# Mutating a nanobody against ferrous iron transport protein A

The target was bacterial ferrous iron transport protein A: MNSESFNPAHLMPLSLIPTGHSVVLRRVGAGDGIASRLAAMGVLPGTTIEVRHNDRHGPIILGVNGGRVMLGRGMASKMSVQDS

The starting nanobody, numbered sequentially along its chain, was: QVQLQESGGGLVQPGGSLRLSCAASGLTLSLFDASWYRQAPGKERELVATTRSSDGSTQYADSVKGRFTISRDNAKNTVSLQMNSLKPEDTAVYYCNLLNPSPDFVIEYWGQGTQVTVSS

Predicted starting complex, target first:
């Protein structure tokens, strides 16, 4: 699948989204209430996420609502996003 | 969705007072450590005051101790900075900062800043 096409029903892990790309958060698939904690901190389904840094081996840095989010690759792999 | 709106800045004479306010929307303030930073022209941004979400403890830069008071109102989702006995060296842009460090992720937001000018 090339980067110019997408299917609205097609979801990808956030951990695979390259630097400079913007996506929409659709699901957080982690147990233990992480989705609710993220929502209370302003990161909820429907939120646009800008990937500011993803070099495929370290923490991922995101822009969200003018804020900055840093997360590990394990967490990023549990977050399903849709290409925008 | 998330917005931090600072207000309360302005021009004041030395010895005067101002109260800064940071209204947060789209998030739950009680989950964040809240701080005020300031940056004067040509200088690095510096921490002024912080209040921790975990226990409500406060810390202040030495230059403002006894003159400034940080407070939070989690029910109103607002952080405030009462600034008394203002001096020309307090002139700066003041920024609201919210930070939640957790093992899984770090989330940080900044306001746009409000100008405080203390004119002798």
């Amino acid at each position: 699948m090339n980067s110019e096409s997408f299917n609205p029903a097609h979801l990808m892990p956030l951990s695979l989204i390259p630097t400079g790309h913007s996506v929409v958060l659709r699901r957080v698939g982690a147990g233990d209430g992480i989705a609710s904690r993220l929502a209370a901190m302003g990161v909820l389904p429907g939120t646009t996420i800008e990937v500011r840094h993803n070099d495929r081996h370290g923490p991922i840095i995101l822009g969200v609502n003018g804020g900055r989010v840093m997360l590990g690759r394990g967490m990023a792999s549990k977050m399903s996003v849709q290409d925008s | 969705q998330v917005q931090l709106q600072e207000s309360g800045g302005g021009l004041v004479q030395p010895g005067g007072s101002l109260r800064l306010s940071c209204a947060a929307s789209g998030l739950t303030l009680s989950l964040f450590d809240a701080s005020w930073y300031r940056q004067a022209p040509g200088k690095e941004r510096e921490l002024v005051a912080t209040t921790r979400s975990s226990d409500g403890s406060t810390q202040y830069a030495d230059s403002v101790k006894g003159r400034f008071t940080i407070s939070r109102d989690n029910a109103k989702n607002t952080v405030s900075l009462q600034m008394n006995s203002l001096k020309p060296e307090d002139t700066a842009v003041y920024y609201c900062n919210l930070l939640n460090p957790s093992p899984d992720f770090v989330i940080e937001y900044w306001g746009q800043g409000t100008q405080v000018t203390v004119s002798s």

Every structure and binding outcome described here was predicted by computation, and none was measured.

## CDR1 and the target's helices

The first mutant combined Leu27Val, Thr28Phe and Leu31Ile in CDR1. Judged against the starting design, its predicted hold on the target was far looser. Val27 still lay against the target's Met41, and Ile31 against its Ala40 and Met41. Phe28 kept a backbone hydrogen bond to that alanine and added packing, while the nanobody's Asp104 gained a backbone bond to target Gly72. These contacts did not explain the loss. The starting design remained the incumbent, the best design so far.

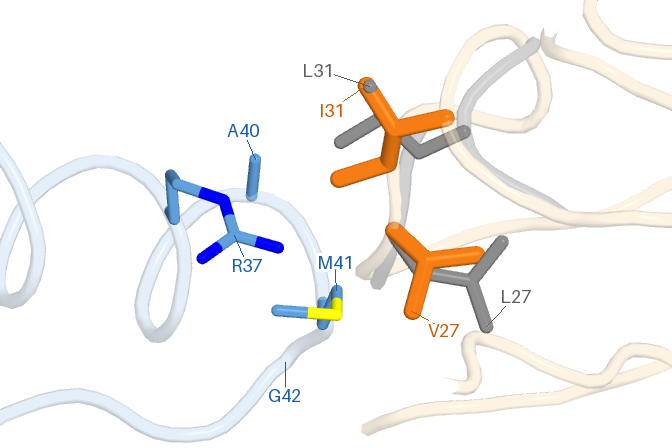
Leu27Val and Leu31Ile near target Arg37, Ala40, Met41 and Gly42, with old side chains gray, new ones orange and target residues blue. Throughout, dashed lines are the polar contacts of just the one model drawn; the text follows the consensus of the predictions, so the two can differ.

The next mutant paired Arg52Lys in CDR2 with Asp104Glu in CDR3. Its modelled interaction with the target benefited. Position 52 made no steady contact either way. Glu104 retained the aspartate's salt bridge to target Arg37 and its packing against target Met75, and also reached target Ile34. Glutamate's extra methylene may have suited this mix of charge and hydrophobic surface, although neither mutation was tested alone. Both were carried forward.

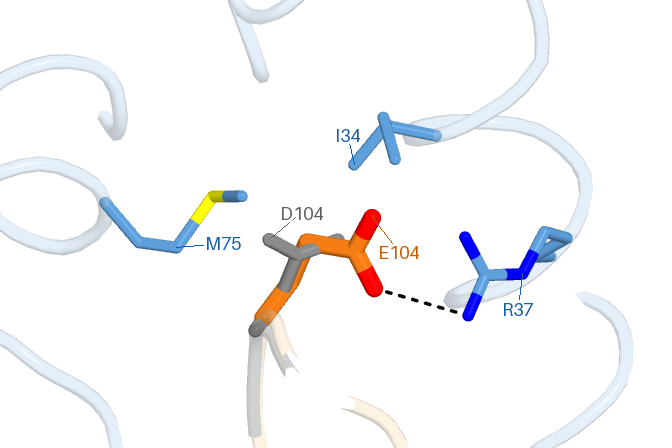
Asp104Glu beside target Ile34, Arg37 and Met75.

Thr28Ile, Ser30Gly and Leu31Tyr in CDR1 came with Ile107Val in CDR3. This sequence was predicted to bind more tightly. Ile28 added packing against target Ala40, Tyr31 extended to target Arg37, and the nanobody's Phe105 gained the target's Ile34 and Arg37. Position 30 stayed out of steady contact, and the smaller Val107 still met target Met41 and Val69. Broader coverage of the helix was a plausible cause, and all four mutations entered the incumbent.

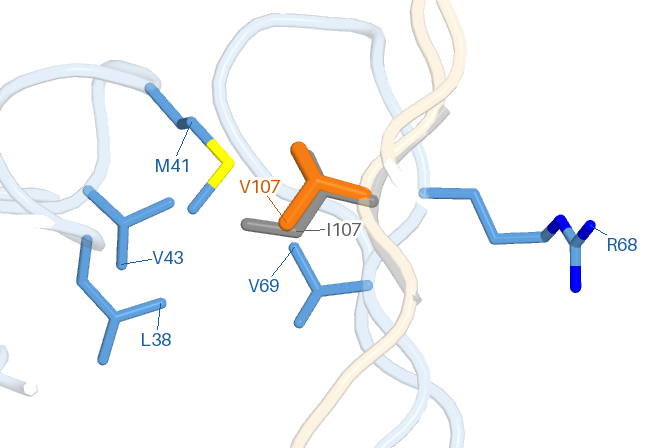
Ile107Val among target Leu38, Met41, Val43, Arg68 and Val69.

## CDR3 along the target's strand

Ile28Pro was combined with Glu108Ser in CDR3. Computed affinity turned out much lower. Ser108 kept the backbone bond to target Arg68 but, being uncharged, lost the salt bridge. Pro28, which has no amide hydrogen to donate, lost the backbone bond to target Ala40, and neighbouring Leu27 came away from target Met41. Damage to either loop could have accounted for the result.

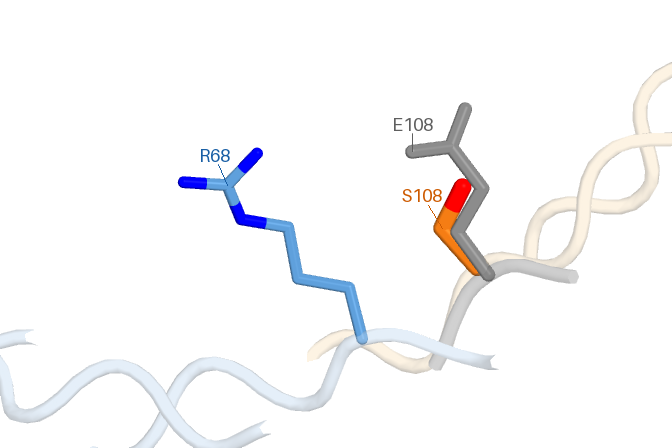
Glu108Ser opposite target Arg68.

Another mutant carried Ser54Ile in CDR2 and Val106Thr in CDR3. Its expected hold was about as firm as that of the incumbent, which stayed in place. Position 54 had no steady partner before or after. Thr106 preserved the backbone bond to target Met70 without valine's packing, and the nanobody's Phe105 lost target Leu71. Neither packing contact appeared essential.

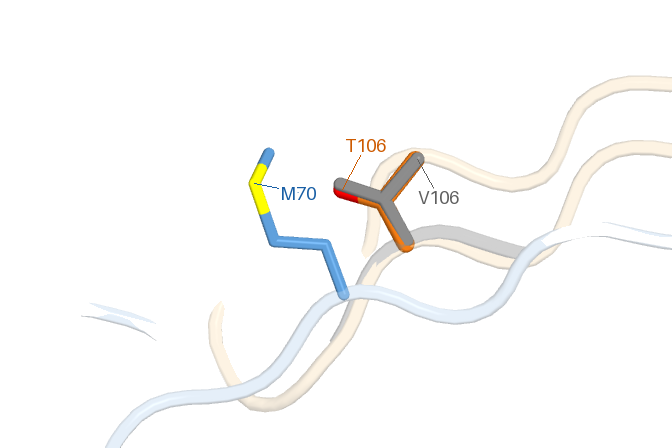
Val106Thr next to target Met70.

Phe105Pro and Tyr109Ile replaced two aromatic residues of CDR3. The predicted interaction suffered badly. Phe105 had touched the target's Ile34, Arg37, Leu38, Met41 and Leu71, whereas proline reached only its Met41 and Met75. Ile109 lacked tyrosine's hydrogen bond to the backbone of target Met41 and only grazed target Gly67. Nearby contacts shifted too, and the nanobody's Ser102 lost a hydrogen bond to target Arg37. The cost could not be divided between the two rings.

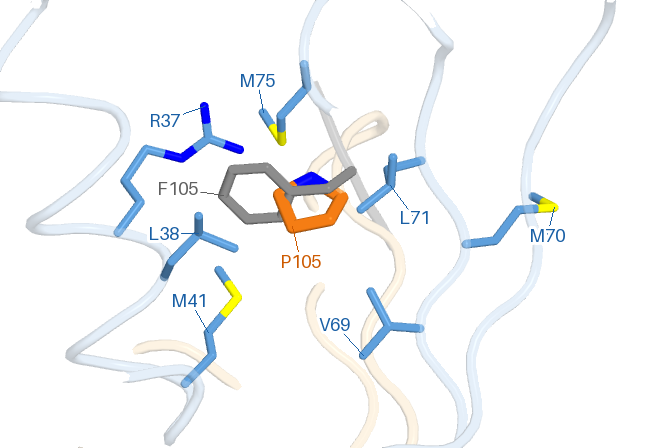
Phe105Pro among target Arg37, Leu38, Met41, Leu71 and Met75.

Leu27Tyr was then tried with Tyr109Phe. The sequence containing them was modelled as binding far more loosely. Tyr27 still rested on target Met41. Phe109 lay along the target's Asn65, Gly66 and Gly67, but had no hydroxyl to bond with the backbone of its Met41. That bond may have been important, though the bulkier residue 27 could also have contributed, as could the lost contact between the nanobody's Phe105 and target Ile34.

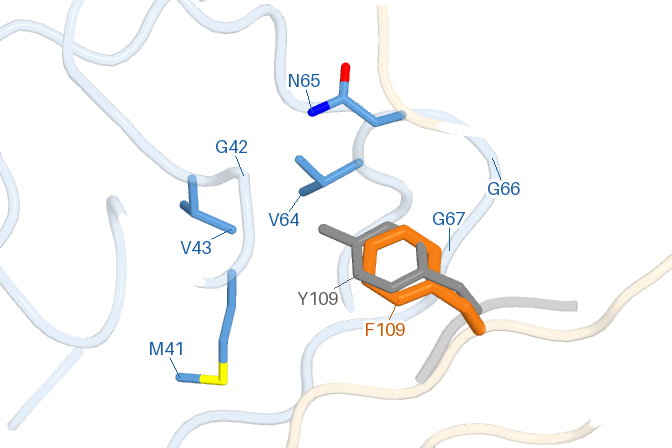
Tyr109Phe near target Met41, Asn65, Gly66 and Gly67.

## Loop positions around the target's Arg37 and Ala40

Tyr31Pro, Ser54Ile and Pro101Asp altered one residue in each CDR. Predicted affinity came out higher, and this mutant became the incumbent. The contacts offered no explanation: Pro31 gave up tyrosine's packing against the target's Arg37, Ala40 and Met41, positions 54 and 101 still touched nothing steadily, and Phe105 lost target Leu71. Because proline restricts the backbone, adding one and removing another might have changed the loops' preferred shapes.

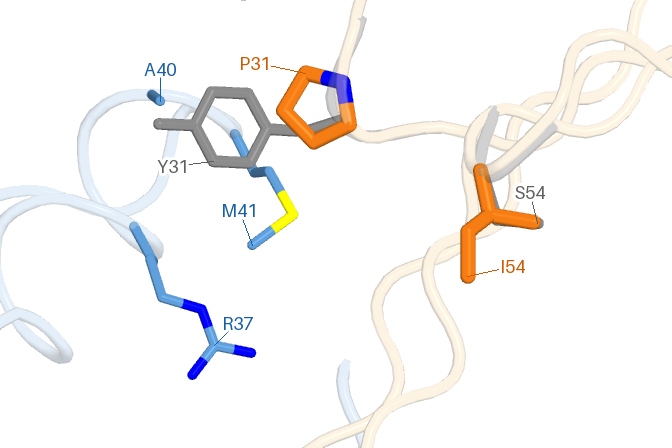
Tyr31Pro and Ser54Ile, shown with target Arg37, Ala40 and Met41.

Ile28Leu in CDR1 and Ser102Leu in CDR3 followed. Against the new incumbent, the mutant's computed hold was far looser. Leu28 preserved both the backbone bond and the packing at target Ala40. Leu102, however, could not replace serine's hydrogen bond to target Arg37, and the nanobody's Phe105 lost that arginine too. The contacts pointed tentatively to position 102, where a hydrophobic side chain now faced a charged one.

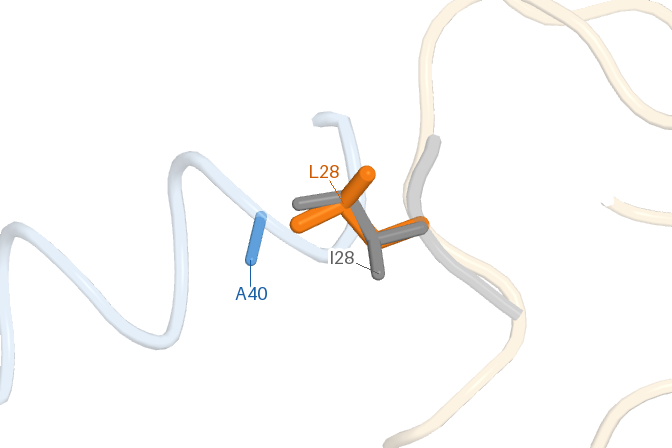
Ile28Leu beside target Ala40.

## The middle of CDR3

Gly26Arg in CDR1 accompanied Phe105Leu and Val107Ile. The modelled interaction suffered heavily. Position 26 still only brushed target Gly42, and Ile107 kept valine's partners. Leu105 held on to the target's Leu38 and picked up its Met75, but lost its Ile34, Arg37 and Met41. Neighbouring Glu104 also lost target Ile34, while gaining a backbone bond to target Gly72. This suggested that position 105 needed the breadth of a ring as well as hydrophobicity.

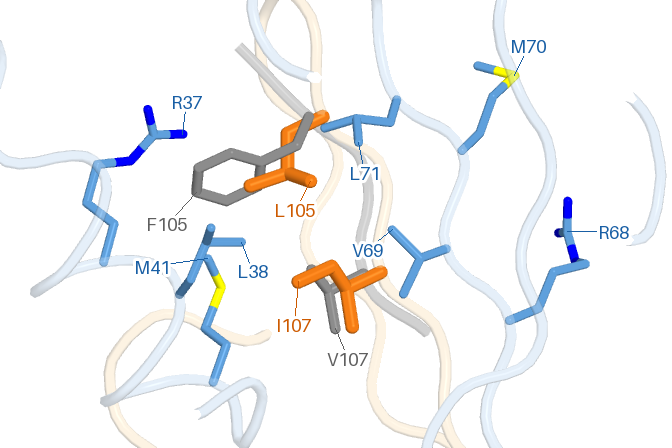
Phe105Leu and Val107Ile among target Arg37, Leu38, Met41, Val69 and Leu71.

Two reversions, Ile28Thr and Ile54Ser, were joined by Val106Thr. The sequence was predicted to bind about as tightly as the incumbent, which was retained. Thr28 and Thr106 kept their backbone bonds and packing with the target's Ala40 and Met70, respectively, and position 54 remained without a steady contact. Threonine branches at the beta carbon like isoleucine and valine, which may have made it an adequate substitute.

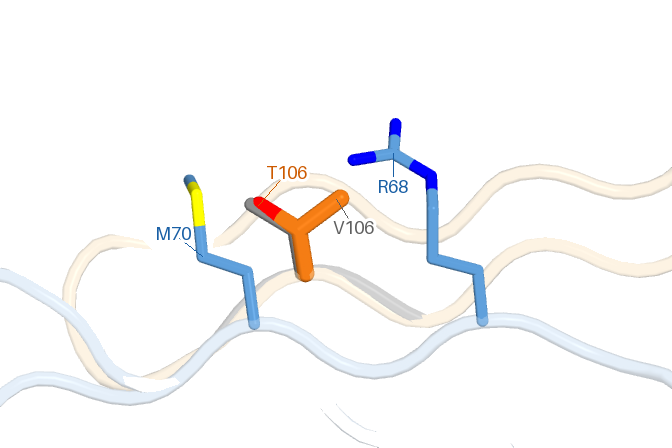
Val106Thr alongside target Arg68 and Met70.

Ile28Ser, Ser102Asp, Glu104Asp and Val107Ile were made together. Expected affinity turned out lower. Ser28 kept its backbone bond to target Ala40 but lost the packing, and Ile107 matched valine's contacts. Asp102 formed a salt bridge with target Arg37, while Asp104 lost both that arginine and target Ile34. The nanobody's Phe105 also lost that isoleucine, and its Glu108 no longer bridged to target Arg68. The new charge pair apparently did not offset these losses.

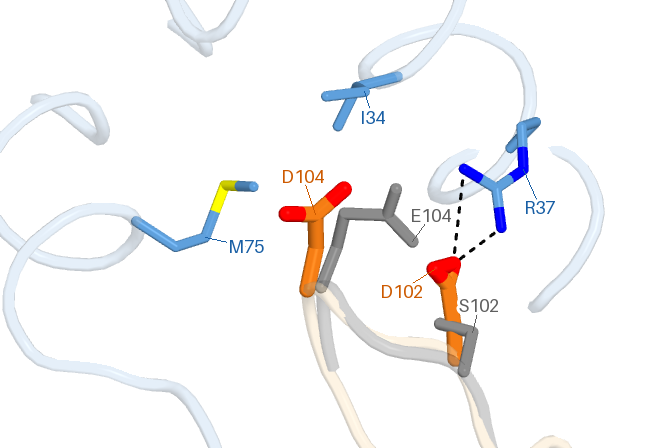
Glu104Asp and Ser102Asp near target Ile34, Arg37 and Met75.

Ile28Thr, Gly30Ser and Glu104Asp each restored a starting residue. The predicted hold was neither clearly firmer nor looser, so the incumbent stood. All three positions kept their contact patterns, with Asp104 this time reaching the target's Ile34, Arg37 and Met75. Either acid could therefore serve here, which cautioned against crediting the earlier gain to glutamate's length alone.

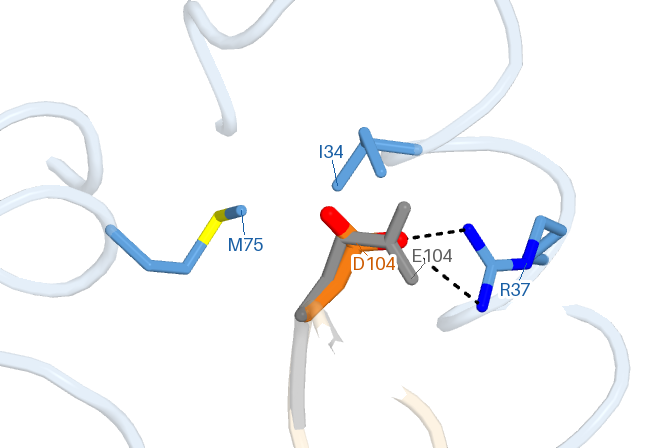
Glu104Asp with target Ile34, Arg37 and Met75.

## Side chains around the target's Met41

Leu27Ile, Ile28Thr and Phe32Ile in CDR1 were combined with Tyr109Val. The computed interaction suffered greatly. Ile27 and Ile32 still met target Met41, but Thr28 lost its backbone bond to target Ala40. Val109 made no hydrogen bond and scarcely reached target Gly67, while the nanobody's Phe105 lost target Met41. Since Thr28 had been tolerated before, the other mutations were the likelier causes.

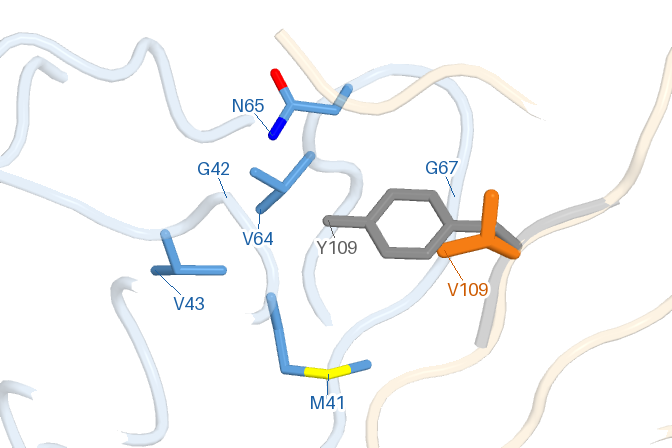
Tyr109Val near target Met41, Gly42, Asn65 and Gly67.

Phe32Trp, Glu108Asp and Tyr109Leu came next. The sequence containing them was expected to bind far more loosely. It could not be placed reliably on the target, so its contacts were unknown. The mutations enlarged a ring facing target Met41, shortened the acid paired with target Arg68 and removed tyrosine's ring and hydroxyl, any of which might have mattered.

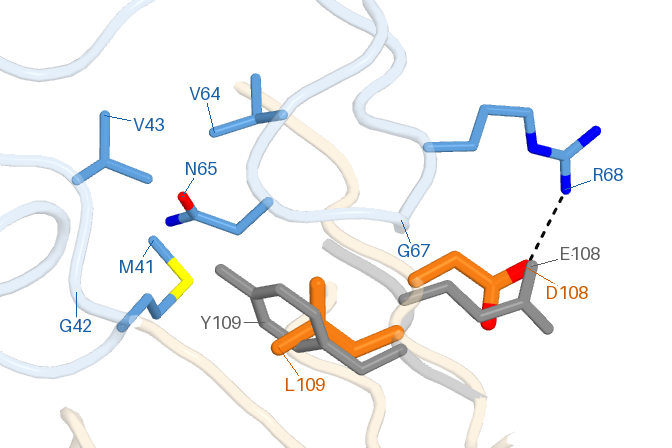
Tyr109Leu and Glu108Asp, shown with target Met41, Gly67 and Arg68.

Gly26Tyr was tried with Glu104Asp and Phe105Arg. Modelled affinity was much lower, and no dependable binding geometry emerged. Asp104 had been acceptable in another mutant, leaving two stronger suspects. Arg105 brought a positive charge to a largely hydrophobic patch beside the target's own Arg37, and Tyr26 replaced a flexible glycine with a bulky residue.

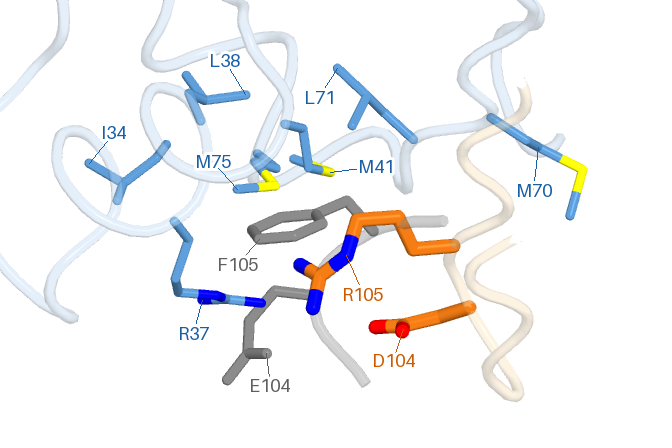
Phe105Arg and Glu104Asp, shown with target Ile34, Arg37, Leu38, Met41 and Met75.

Ile28Lys, Glu104Asp and Val107Tyr formed another mutant. Compared with the incumbent, its predicted hold was far looser. The complex was again too uncertain for contacts to be read. Valine and isoleucine at 107 had both fitted against the target's Met41 and Val69, so tyrosine may have been too large, although a cost from Lys28 could not be excluded.

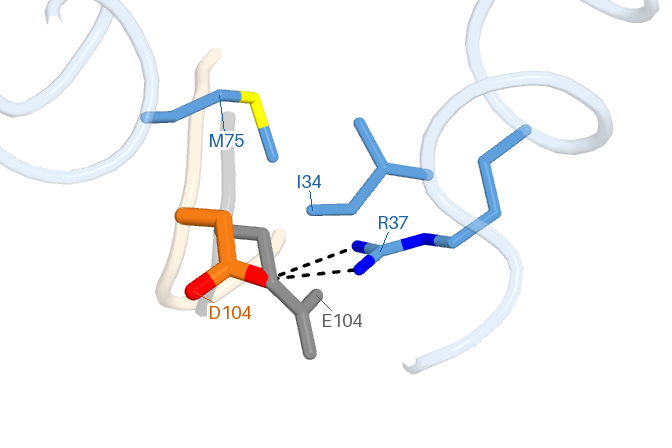
Glu104Asp, shown with target Ile34, Arg37 and Met75.

Ile28Val was paired with Phe105Asn. The modelled interaction suffered severely. Val28 reproduced isoleucine's contacts with target Ala40, but the small, polar Asn105 only skimmed the target's Met41, Met70, Leu71 and Met75. The nanobody's Ser102 and Glu104 both lost their bonds to target Arg37, suggesting that the phenyl ring had also held its neighbours in position.

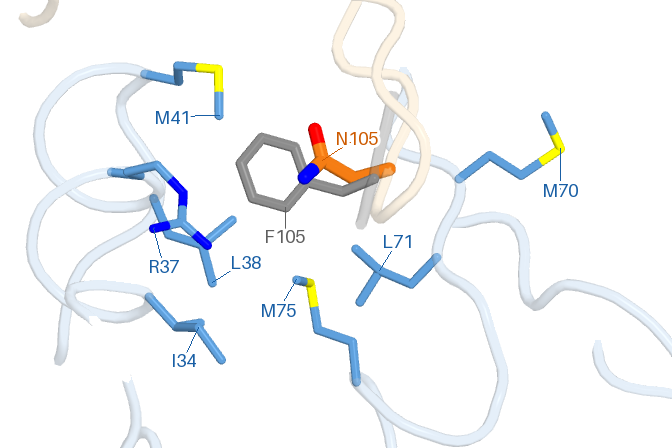
Phe105Asn among target Ile34, Arg37, Leu38, Met41 and Met75.

## The whole interface

The best design overall was the incumbent established by Tyr31Pro, Ser54Ile and Pro101Asp, which also carried Thr28Ile, Ser30Gly, Arg52Lys, Asp104Glu and Ile107Val. It was predicted to bind far better than the starting nanobody, through a confidently modelled interface.

Its sequence was: QVQLQESGGGLVQPGGSLRLSCAASGLILGPFDASWYRQAPGKERELVATTKSIDGSTQYADSVKGRFTISRDNAKNTVSLQMNSLKPEDTAVYYCNLLNDSPEFVVEYWGQGTQVTVSS

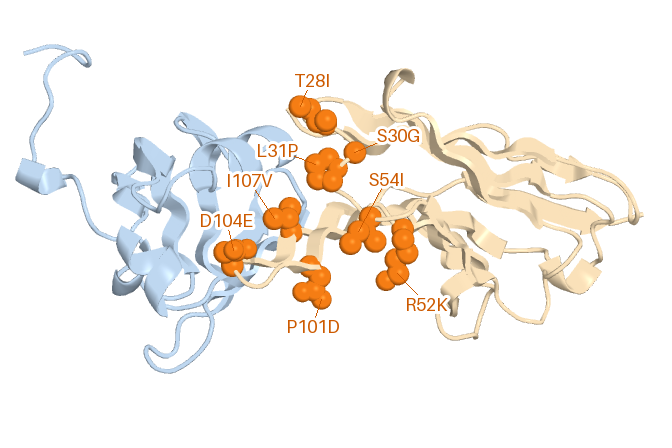
The final complex, with the target pale blue, the nanobody pale orange and side chains that differ from the start as orange spheres.

The predictions favored a nanobody that surrounded the target's Met41, using Leu27, Phe32, Asn100, Phe105 and Val107, and that made backbone bonds from positions 28, 106 and 108 to the target's Ala40, Met70 and Arg68, respectively. Because mutations always came in groups, preferences at single positions remained inferences.

The clearest preferences were for phenylalanine at 105, spread over the target's helix, and tyrosine at 109, hydrogen bonded to its backbone. Every mutant that replaced either was predicted to bind far worse. The target's arginines appeared best served by polar partners on the nanobody: serine at 102 and either acid at 104 for Arg37, and glutamate at 108 for Arg68. Compact, beta-branched residues suited positions 28, 106 and 107, with threonine tolerated at the first two.

The predictions disfavored combinations that put proline at 28, leucine at 102 or a large ring at 107, as well as all those that replaced Leu27. Positions 30, 31, 52, 54 and 101, which made no steady contact in the best design, left more room for change.